Biochemist: The target is a DUF6916 family protein from Terasakiella pusilla, possibly a single domain of it: MSEKLLVLEDFQDKVQHPFVLELDEETQITFTLTDCISTTVQEFPDRKRDPFHLIFTAPKTLRIPQGTYPLTHDTLGQNLLFLVPVGEKDDTIIYQVIFS

The starting design is a 93-residue minibinder: SKEEENELARYALITMIGPVEEKGYPEDNPVNWTTKFVEIKKLEIKKVVEKLFEEAKEIVKKEKGKKMAVIAVLKIDDDDNVTETVLYGRKLN

In silico complex, binder last:
């Protein structure tokens, strides 16, 4: 974990940028950030940031299970992101990351 | 709004469980999680969320340390787009 909380502003200018996961020395998956969205909250007291979520897409042939993965972006660096596969479109898997 | 409450829609219900810590929330690095896909009416969401919190309490029942759960309710359209996300959060023990 970094010492700073990630906020929506950290991602807004990175839509359509690649975020890379290296599974091992020979296998990597490139996720494309497609959306950054403010999120509605019900019955969630004591939050530290305004909630948001990210939508990523990645190739269908390289599907990974729900989990926390270190994704690296050129300027944002490496961050642990909890990816949840939520759908499929064409030849991609759609993943959501929630920040609350 | 009566029509909206009775509308049958697809949802992903993501339960994320983790420690209550000063620096982070469960969804940043959860220690336990589940995802369920359901088709239910909007008026049923609150009841299902309550059931999910009760299930989360059972998961952490014998664990040391304070835990909380975050439940994300994602509305999914026919093209698999997430059109709405609502969060619930609650301490479990």
């Amino acid at each position: 974990m970094s010492e700073k909380l990630l906020v929506l502003e950290d991602f807004q200018d990175k839509v359509q940028h690649p975020f890379v996961l290296e599974l091992d020395e020979e296998t990597q998956i490139t996720f494309t950030l497609t959306d950054c969205i403010s999120t509605t909250v019900q019955e969630f007291p004591d939050r530290k940031r305004d909630p948001f979520h990210l939508i990523f897409t990645a190739p269908k042939t390289l599907r990974i299970p729900q989990g926390t993965y270190p994704l690296t972006h050129d300027t944002l660096g490496q961050n642990l992101l909890f990816l949840v596969p939520v759908g499929e479109k064409d030849d991609t898997i759609i993943y959501q990351v929630i920040f609350s | 709004s009566k029509e909206e409450e009775n509308e049958l829609a697809r949802y992903a219900l993501i339960t994320m469980i983790g420690p209550v810590e000063e620096k982070g929330y469960p969804e940043d690095n959860p220690v336990n999680w589940t995802t369920k896909f359901v088709e239910i009416k909007k008026l049923e969401i609150k009841k299902v969320v309550e059931k999910l919190f009760e299930e989360a309490k059972e998961i952490v029942k014998k664990e040391k340390g304070k835990k909380m759960a975050v439940i994300a309710v994602l509305k999914i359209d026919d093209d698999d787009n997430v059109t709405e996300t609502v969060l619930y959060g609650r301490k479990l023990n």

How does it sit on the target?

Structural biologist: Every structure and outcome here is computed, with no binding measurements behind them. The binder's fourth strand pairs with a target loop, binder L87 and G89 making backbone hydrogen bonds to target T40, Q42 and E43. Its sheet covers a hydrophobic surface formed by target F44, F82, V84, V86 and I98. From a loop, binder E27 and D28 form salt bridges with target R49.

Biochemist: Each round mutates the binder and compares it with the reference, the best design so far. What's the likely effect of E22K?

Structural biologist: Likely no real change in binding. This loop glutamate only grazes target K48, and lysine finds no lasting partner, so the charge reversal probably has little to disturb.

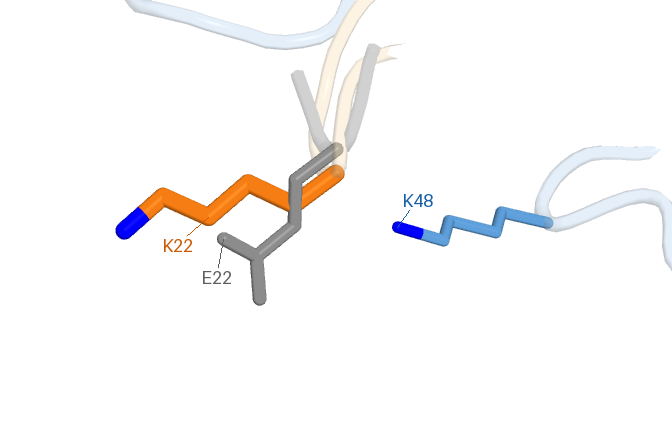
E22K near target K48, with the old side chain in gray, the new one in orange and the target in blue. The close-ups each come from a single predicted structure, whose polar contacts are dashed; some don't hold up in repeat predictions, and the text doesn't count them.

Biochemist: What does L87Q do to the binder's affinity for the target?

Structural biologist: Nothing meaningful; predicted affinity holds steady. Glutamine preserves the fourth strand's backbone pairing and trades contact with target I98 for a hydrogen bond to the backbone of target F99. Binder I14 picks up target I98, while binder T85 loses its hydrogen bond to target Q96. The gains and losses may cancel.

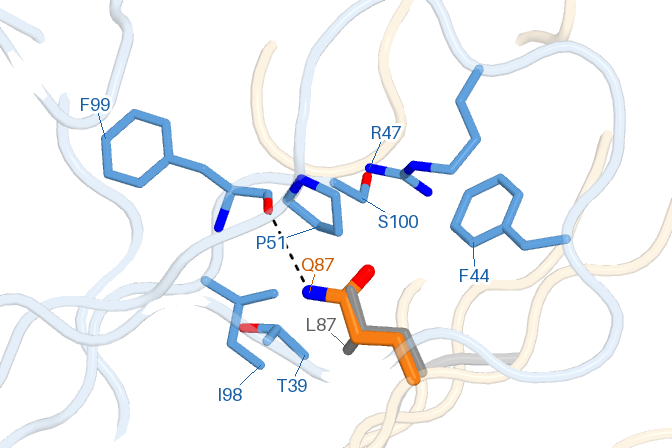
L87Q with target T39, I98, F99 and S100.

Biochemist: What happens to binding if we go with E27F?

Structural biologist: It's roughly unchanged in the prediction. Glutamate pairs with target R49 and hydrogen-bonds to target S100, whereas phenylalanine merely brushes target I98 and S100. Contacts gained elsewhere, including binder D28 against target F99, might compensate.

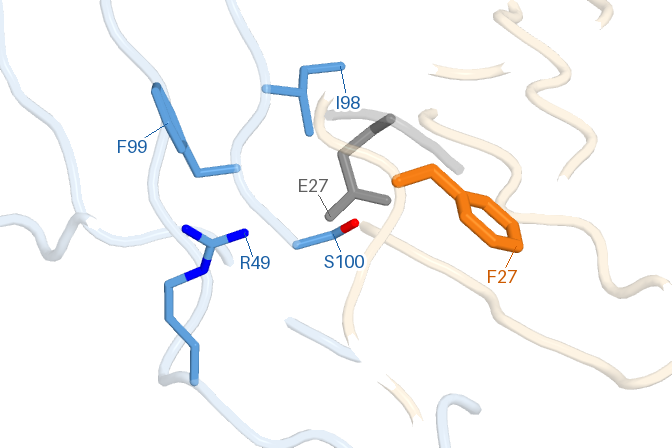
E27F with target R49, I98, F99 and S100.

Biochemist: What's the likely effect of K46Y?

Structural biologist: Likely no real change. On the binder's second helix, a salt bridge to target E43 gives way to a hydrogen bond and packing with the same residue, apparently an even exchange.

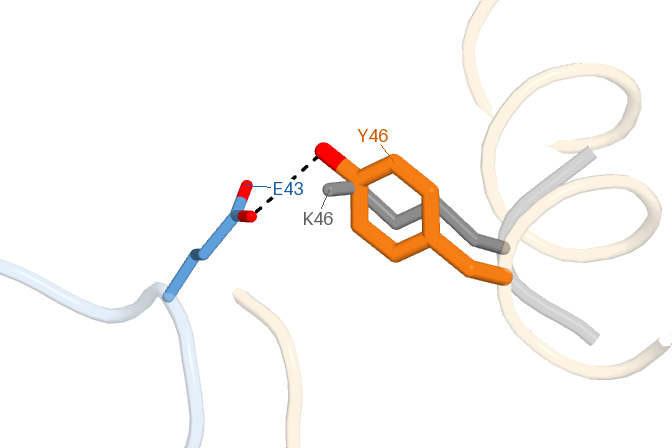
K46Y beside target E43.

Biochemist: What does E22I do to affinity?

Structural biologist: Computed affinity stays level. Isoleucine skims target K48 just as glutamate does, so it seems to have little surface to bury. Elsewhere, binder L87 gains contact with target F44 and binder P30 leaves target F82.

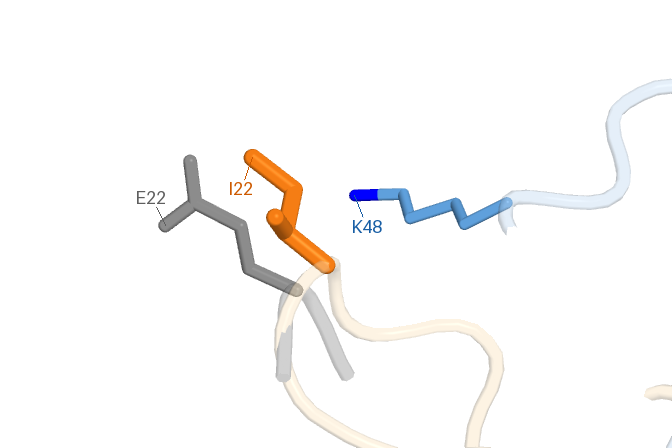
E22I near target K48.

Biochemist: What happens if we go with N81H?

Structural biologist: Nothing really; modelled binding is about the same. Histidine rests against target K89, which the loop asparagine hardly reaches. Leaning on a flexible lysine may be worth little.

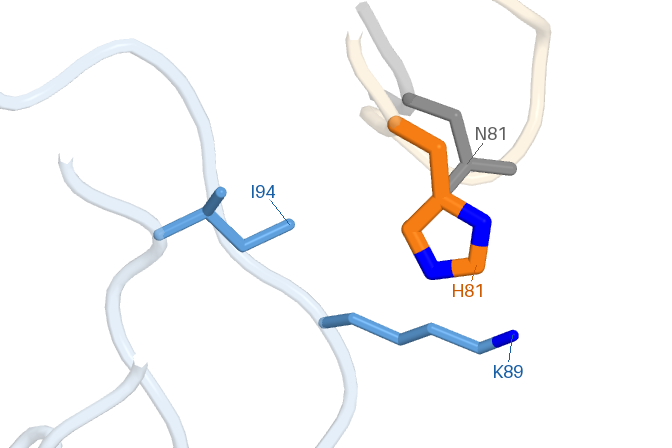
N81H with target K89 and I94.

Biochemist: What's the likely effect of D28Y?

Structural biologist: Binding is expected to stay much as it is. The loop gives up this position's salt bridge to target R49 and lays a ring against target F99. Binder E27 still pairs with that arginine, which may soften the loss.

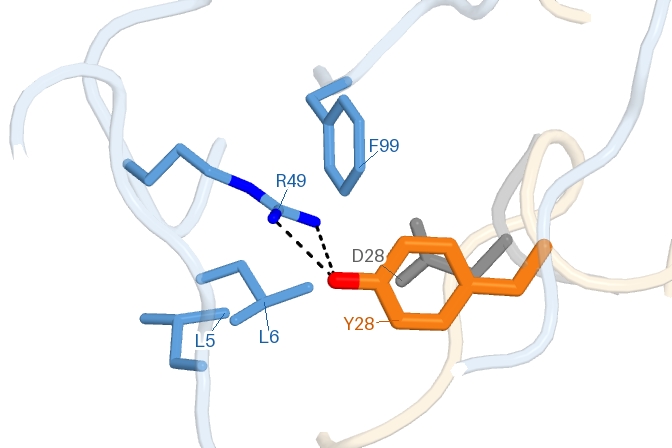
D28Y with target L5, L6, R49 and F99.

Biochemist: What does K23R do to affinity?

Structural biologist: Nothing meaningful is predicted. The loop lysine lightly touches target L5, while arginine forms a salt bridge with target E3. An ion pair so near the target's N-terminus may be too exposed or mobile to matter.

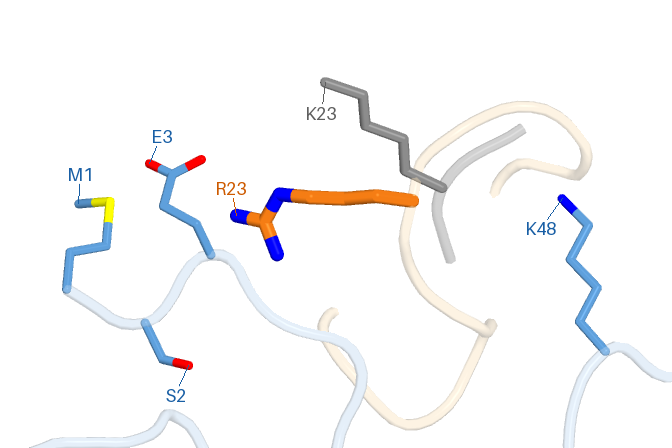
K23R with target M1, S2, E3 and K48.

Biochemist: What happens to binding with V86L?

Structural biologist: It's predicted to be roughly unchanged. This fourth-strand valine lies against target Q42, and the longer leucine also reaches target T40. Binder T85 and L87 gain hydrogen bonds and binder Y25 loses its bond to the backbone of target K48, with no evident net benefit.

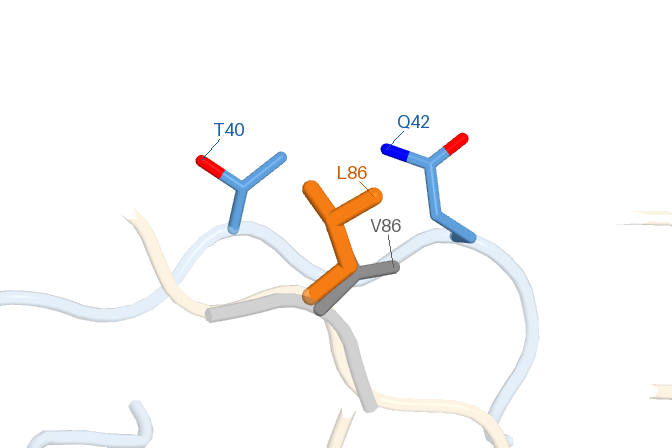
Binder V86L beside target T40 and Q42.

Biochemist: What's the likely effect of E22D?

Structural biologist: Likely no real change. Aspartate keeps the charge on a shorter side chain and has the same glancing contact with target K48.

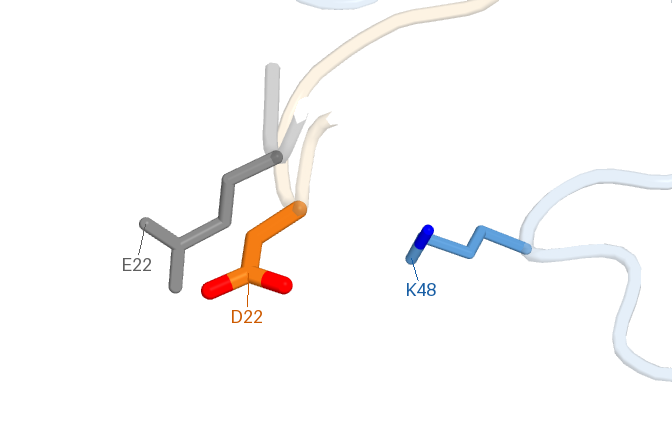
E22D near target K48.

Biochemist: What does E22R do to affinity?

Structural biologist: Predicted affinity holds steady. Arginine also only grazes target K48, though neighbouring binder K23 now meets target S2 and E3. Acidic, basic and hydrophobic residues fare alike at binder position 22, suggesting its side chain contributes little. The starting design remains the reference.

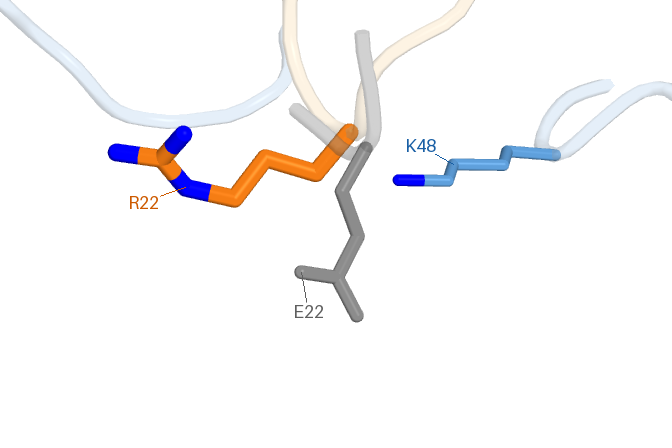
E22R near target K48.

Biochemist: What happens to binding if we go with E27D?

Structural biologist: It's predicted to improve, and this becomes the reference. Aspartate keeps the salt bridge to target R49, the hydrogen bonds to target S100 and the contacts along target I98 to S100. Binder L87 also gains target V41. With such similar contacts the cause is uncertain, but a shorter side chain may hold the same network while giving up less flexibility.

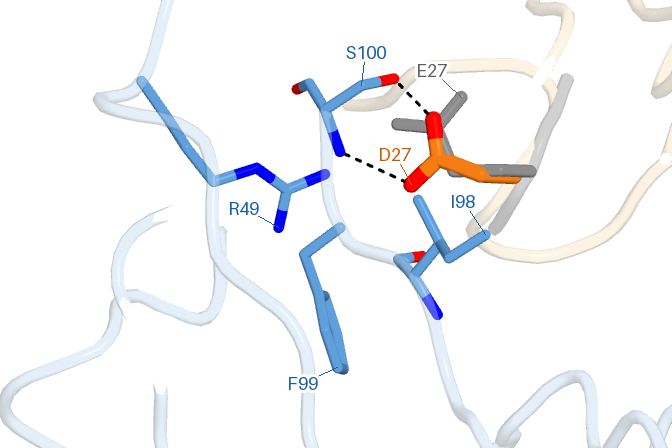
E27D with target R49, I98, F99 and S100.

Biochemist: On top of that, what's the likely effect of D80N?

Structural biologist: Likely a gain in binding, so the reference is now E27D+D80N. The loop aspartate touches target G87 and hydrogen-bonds to the backbone of target E88, while asparagine only brushes target V86 and G87. Binder A72 and L74 lose packing too, so the contacts don't explain the gain. Removing a negative charge near target E88 is one possible reason.

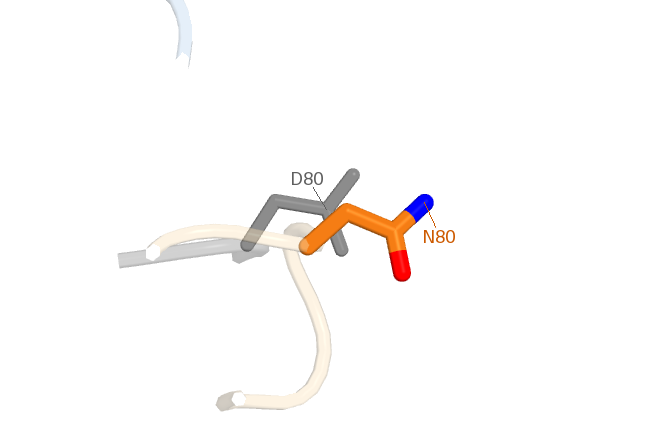
D80N with the old binder laid onto the new pose and no target residue close enough to draw.

Biochemist: What does L74T do to affinity?

Structural biologist: It raises predicted affinity by a wide margin and joins the reference. Going into this round, the third-strand leucine only skims target V84, V86 and Q96. Threonine sits against Q96 and hydrogen-bonds to it, plausibly giving that amide a polar partner amid hydrophobic surroundings. Being smaller and well suited to strands, it may also let the sheet settle: binder M16 gains contact with target I98, and binder F37 with target V86.

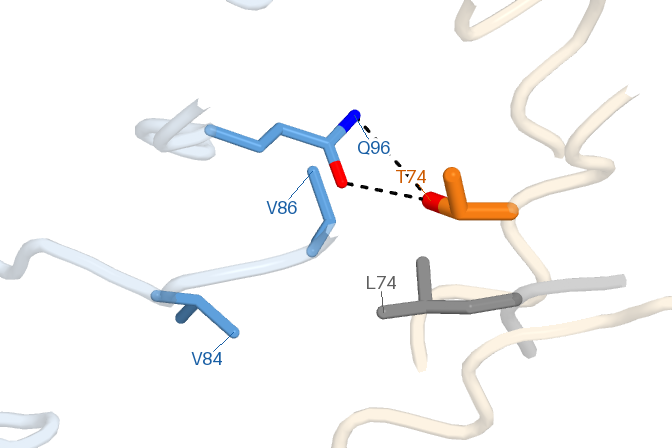
L74T with target V84, V86 and Q96.

Biochemist: What happens if we go with Y25H?

Structural biologist: Nothing really; computed binding is similar, and tyrosine stays. In the reference, this loop residue lies against target K48. Histidine adds a hydrogen bond to that residue's backbone and touches target F44 and S100, so extra contacts alone don't guarantee a gain.

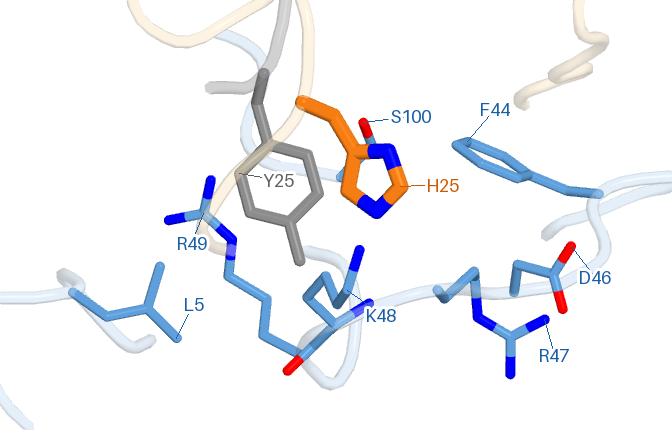
Y25H with target F44, K48 and S100 and their neighbours.

Biochemist: What's the likely effect of T85H?

Structural biologist: Likely a loss in binding. The fourth-strand threonine touches target T39 and hydrogen-bonds to target Q96. Histidine retains those interactions, reaches target H53 and I98, and adds backbone pairing with target T40. The contacts don't account for the loss, though the ring may be too bulky to fit comfortably.

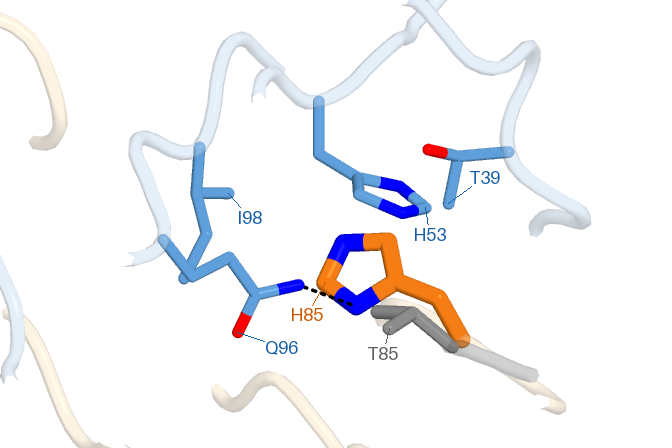
T85H with target T39, H53, Q96 and I98.

Biochemist: What does T85L do to affinity?

Structural biologist: It lowers predicted affinity, so threonine stays. Leucine also reaches target H53 and I98, but its side chain cannot hydrogen-bond to target Q96. Binder K46 loses its salt bridge to target E43, and binder I76 leaves target V86. Since histidine keeps the Q96 bond and still fares worse, size or the loss of threonine's beta-branched shape is the likelier shared cause.

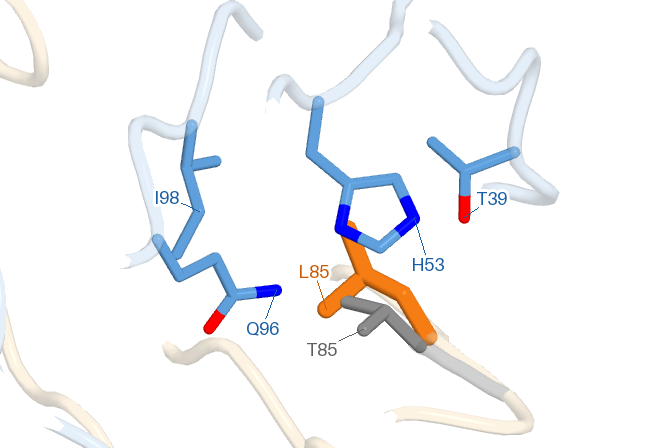
T85L with target T39, H53, Q96 and I98.

Biochemist: What happens to binding if we go with V82W?

Structural biologist: It gets far weaker in the prediction, and valine stays. In the reference, this loop valine nestles against target I55. Tryptophan finds no stable contact, and binder I76 loses its hold on target V86. The large ring probably cannot fit where valine does.

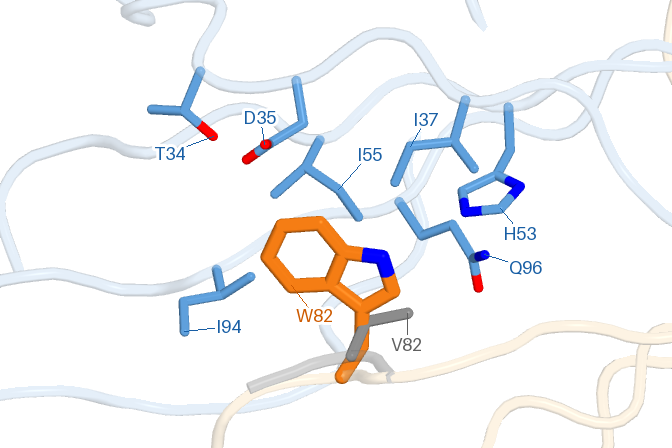
V82W with target I37, H53, I55, I94 and Q96.

Biochemist: What's the likely effect of L87K?

Structural biologist: Likely a loss in binding, so leucine stays. It sits among target T39, V41, I98 and S100 while its backbone pairs with target T40 and Q42. Lysine hydrogen-bonds to the backbones of target F52 and F99, but loses that pairing and packs only against I98. Salt bridges from binder D27 and K46 go too. Neutral glutamine is tolerated in the starting design, so the trouble may be burying a charge.

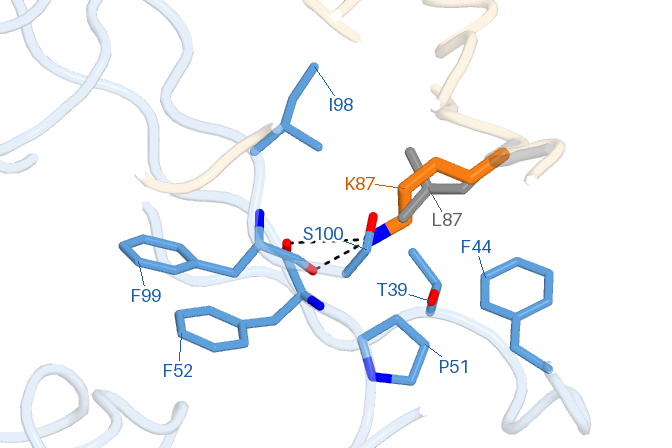
L87K with target T39, F52, I98, F99 and S100.

Biochemist: Which design comes out best overall?

Structural biologist: E27D+D80N+L74T, which is predicted to bind far better than the start, with a confidently modelled interface. Its sequence is: SKEEENELARYALITMIGPVEEKGYPDDNPVNWTTKFVEIKKLEIKKVVEKLFEEAKEIVKKEKGKKMAVIAVTKIDDDNNVTETVLYGRKLN

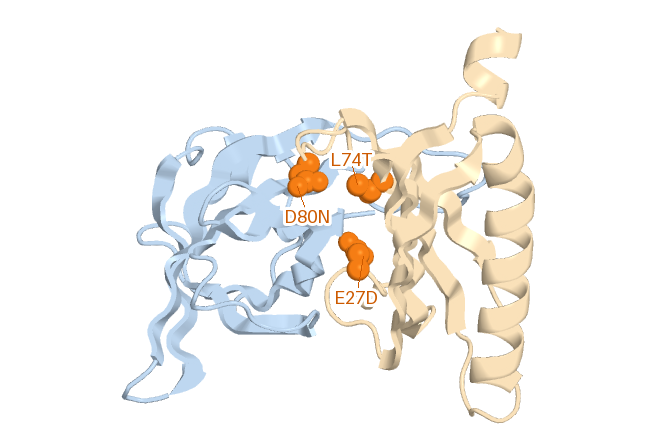
The whole final complex, with the target in pale blue, the binder in pale orange and the side chains of E27D+D80N+L74T as orange spheres.

Biochemist: So what does this target want from a binder?

Structural biologist: The predictions favor a strand that pairs with target T40, Q42 and E43, alongside a largely hydrophobic sheet. Binder I14, M16, W33, F37, M68, V70, A72 and I76 cover target F44, F82, V84, V86 and I98, although no round tests those binder positions. Within that face, target Q96 is best met by small polar side chains, the threonines at binder positions 74 and 85.

In the binder's loops, they favor aspartate at 27 facing target R49 and S100, neutral asparagine at 80, which hydrogen-bonds to the backbone of target E88 in the final complex, and compact valine at 82 against target I55. Binder position 87 suits an uncharged residue such as leucine that preserves the strand pairing.

They argue against tryptophan at binder position 82, larger residues at 85 and lysine at 87. The substitutions tried at binder positions 22, 23, 25, 28, 46, 81 and 86 leave predicted binding about the same, even when they add contacts.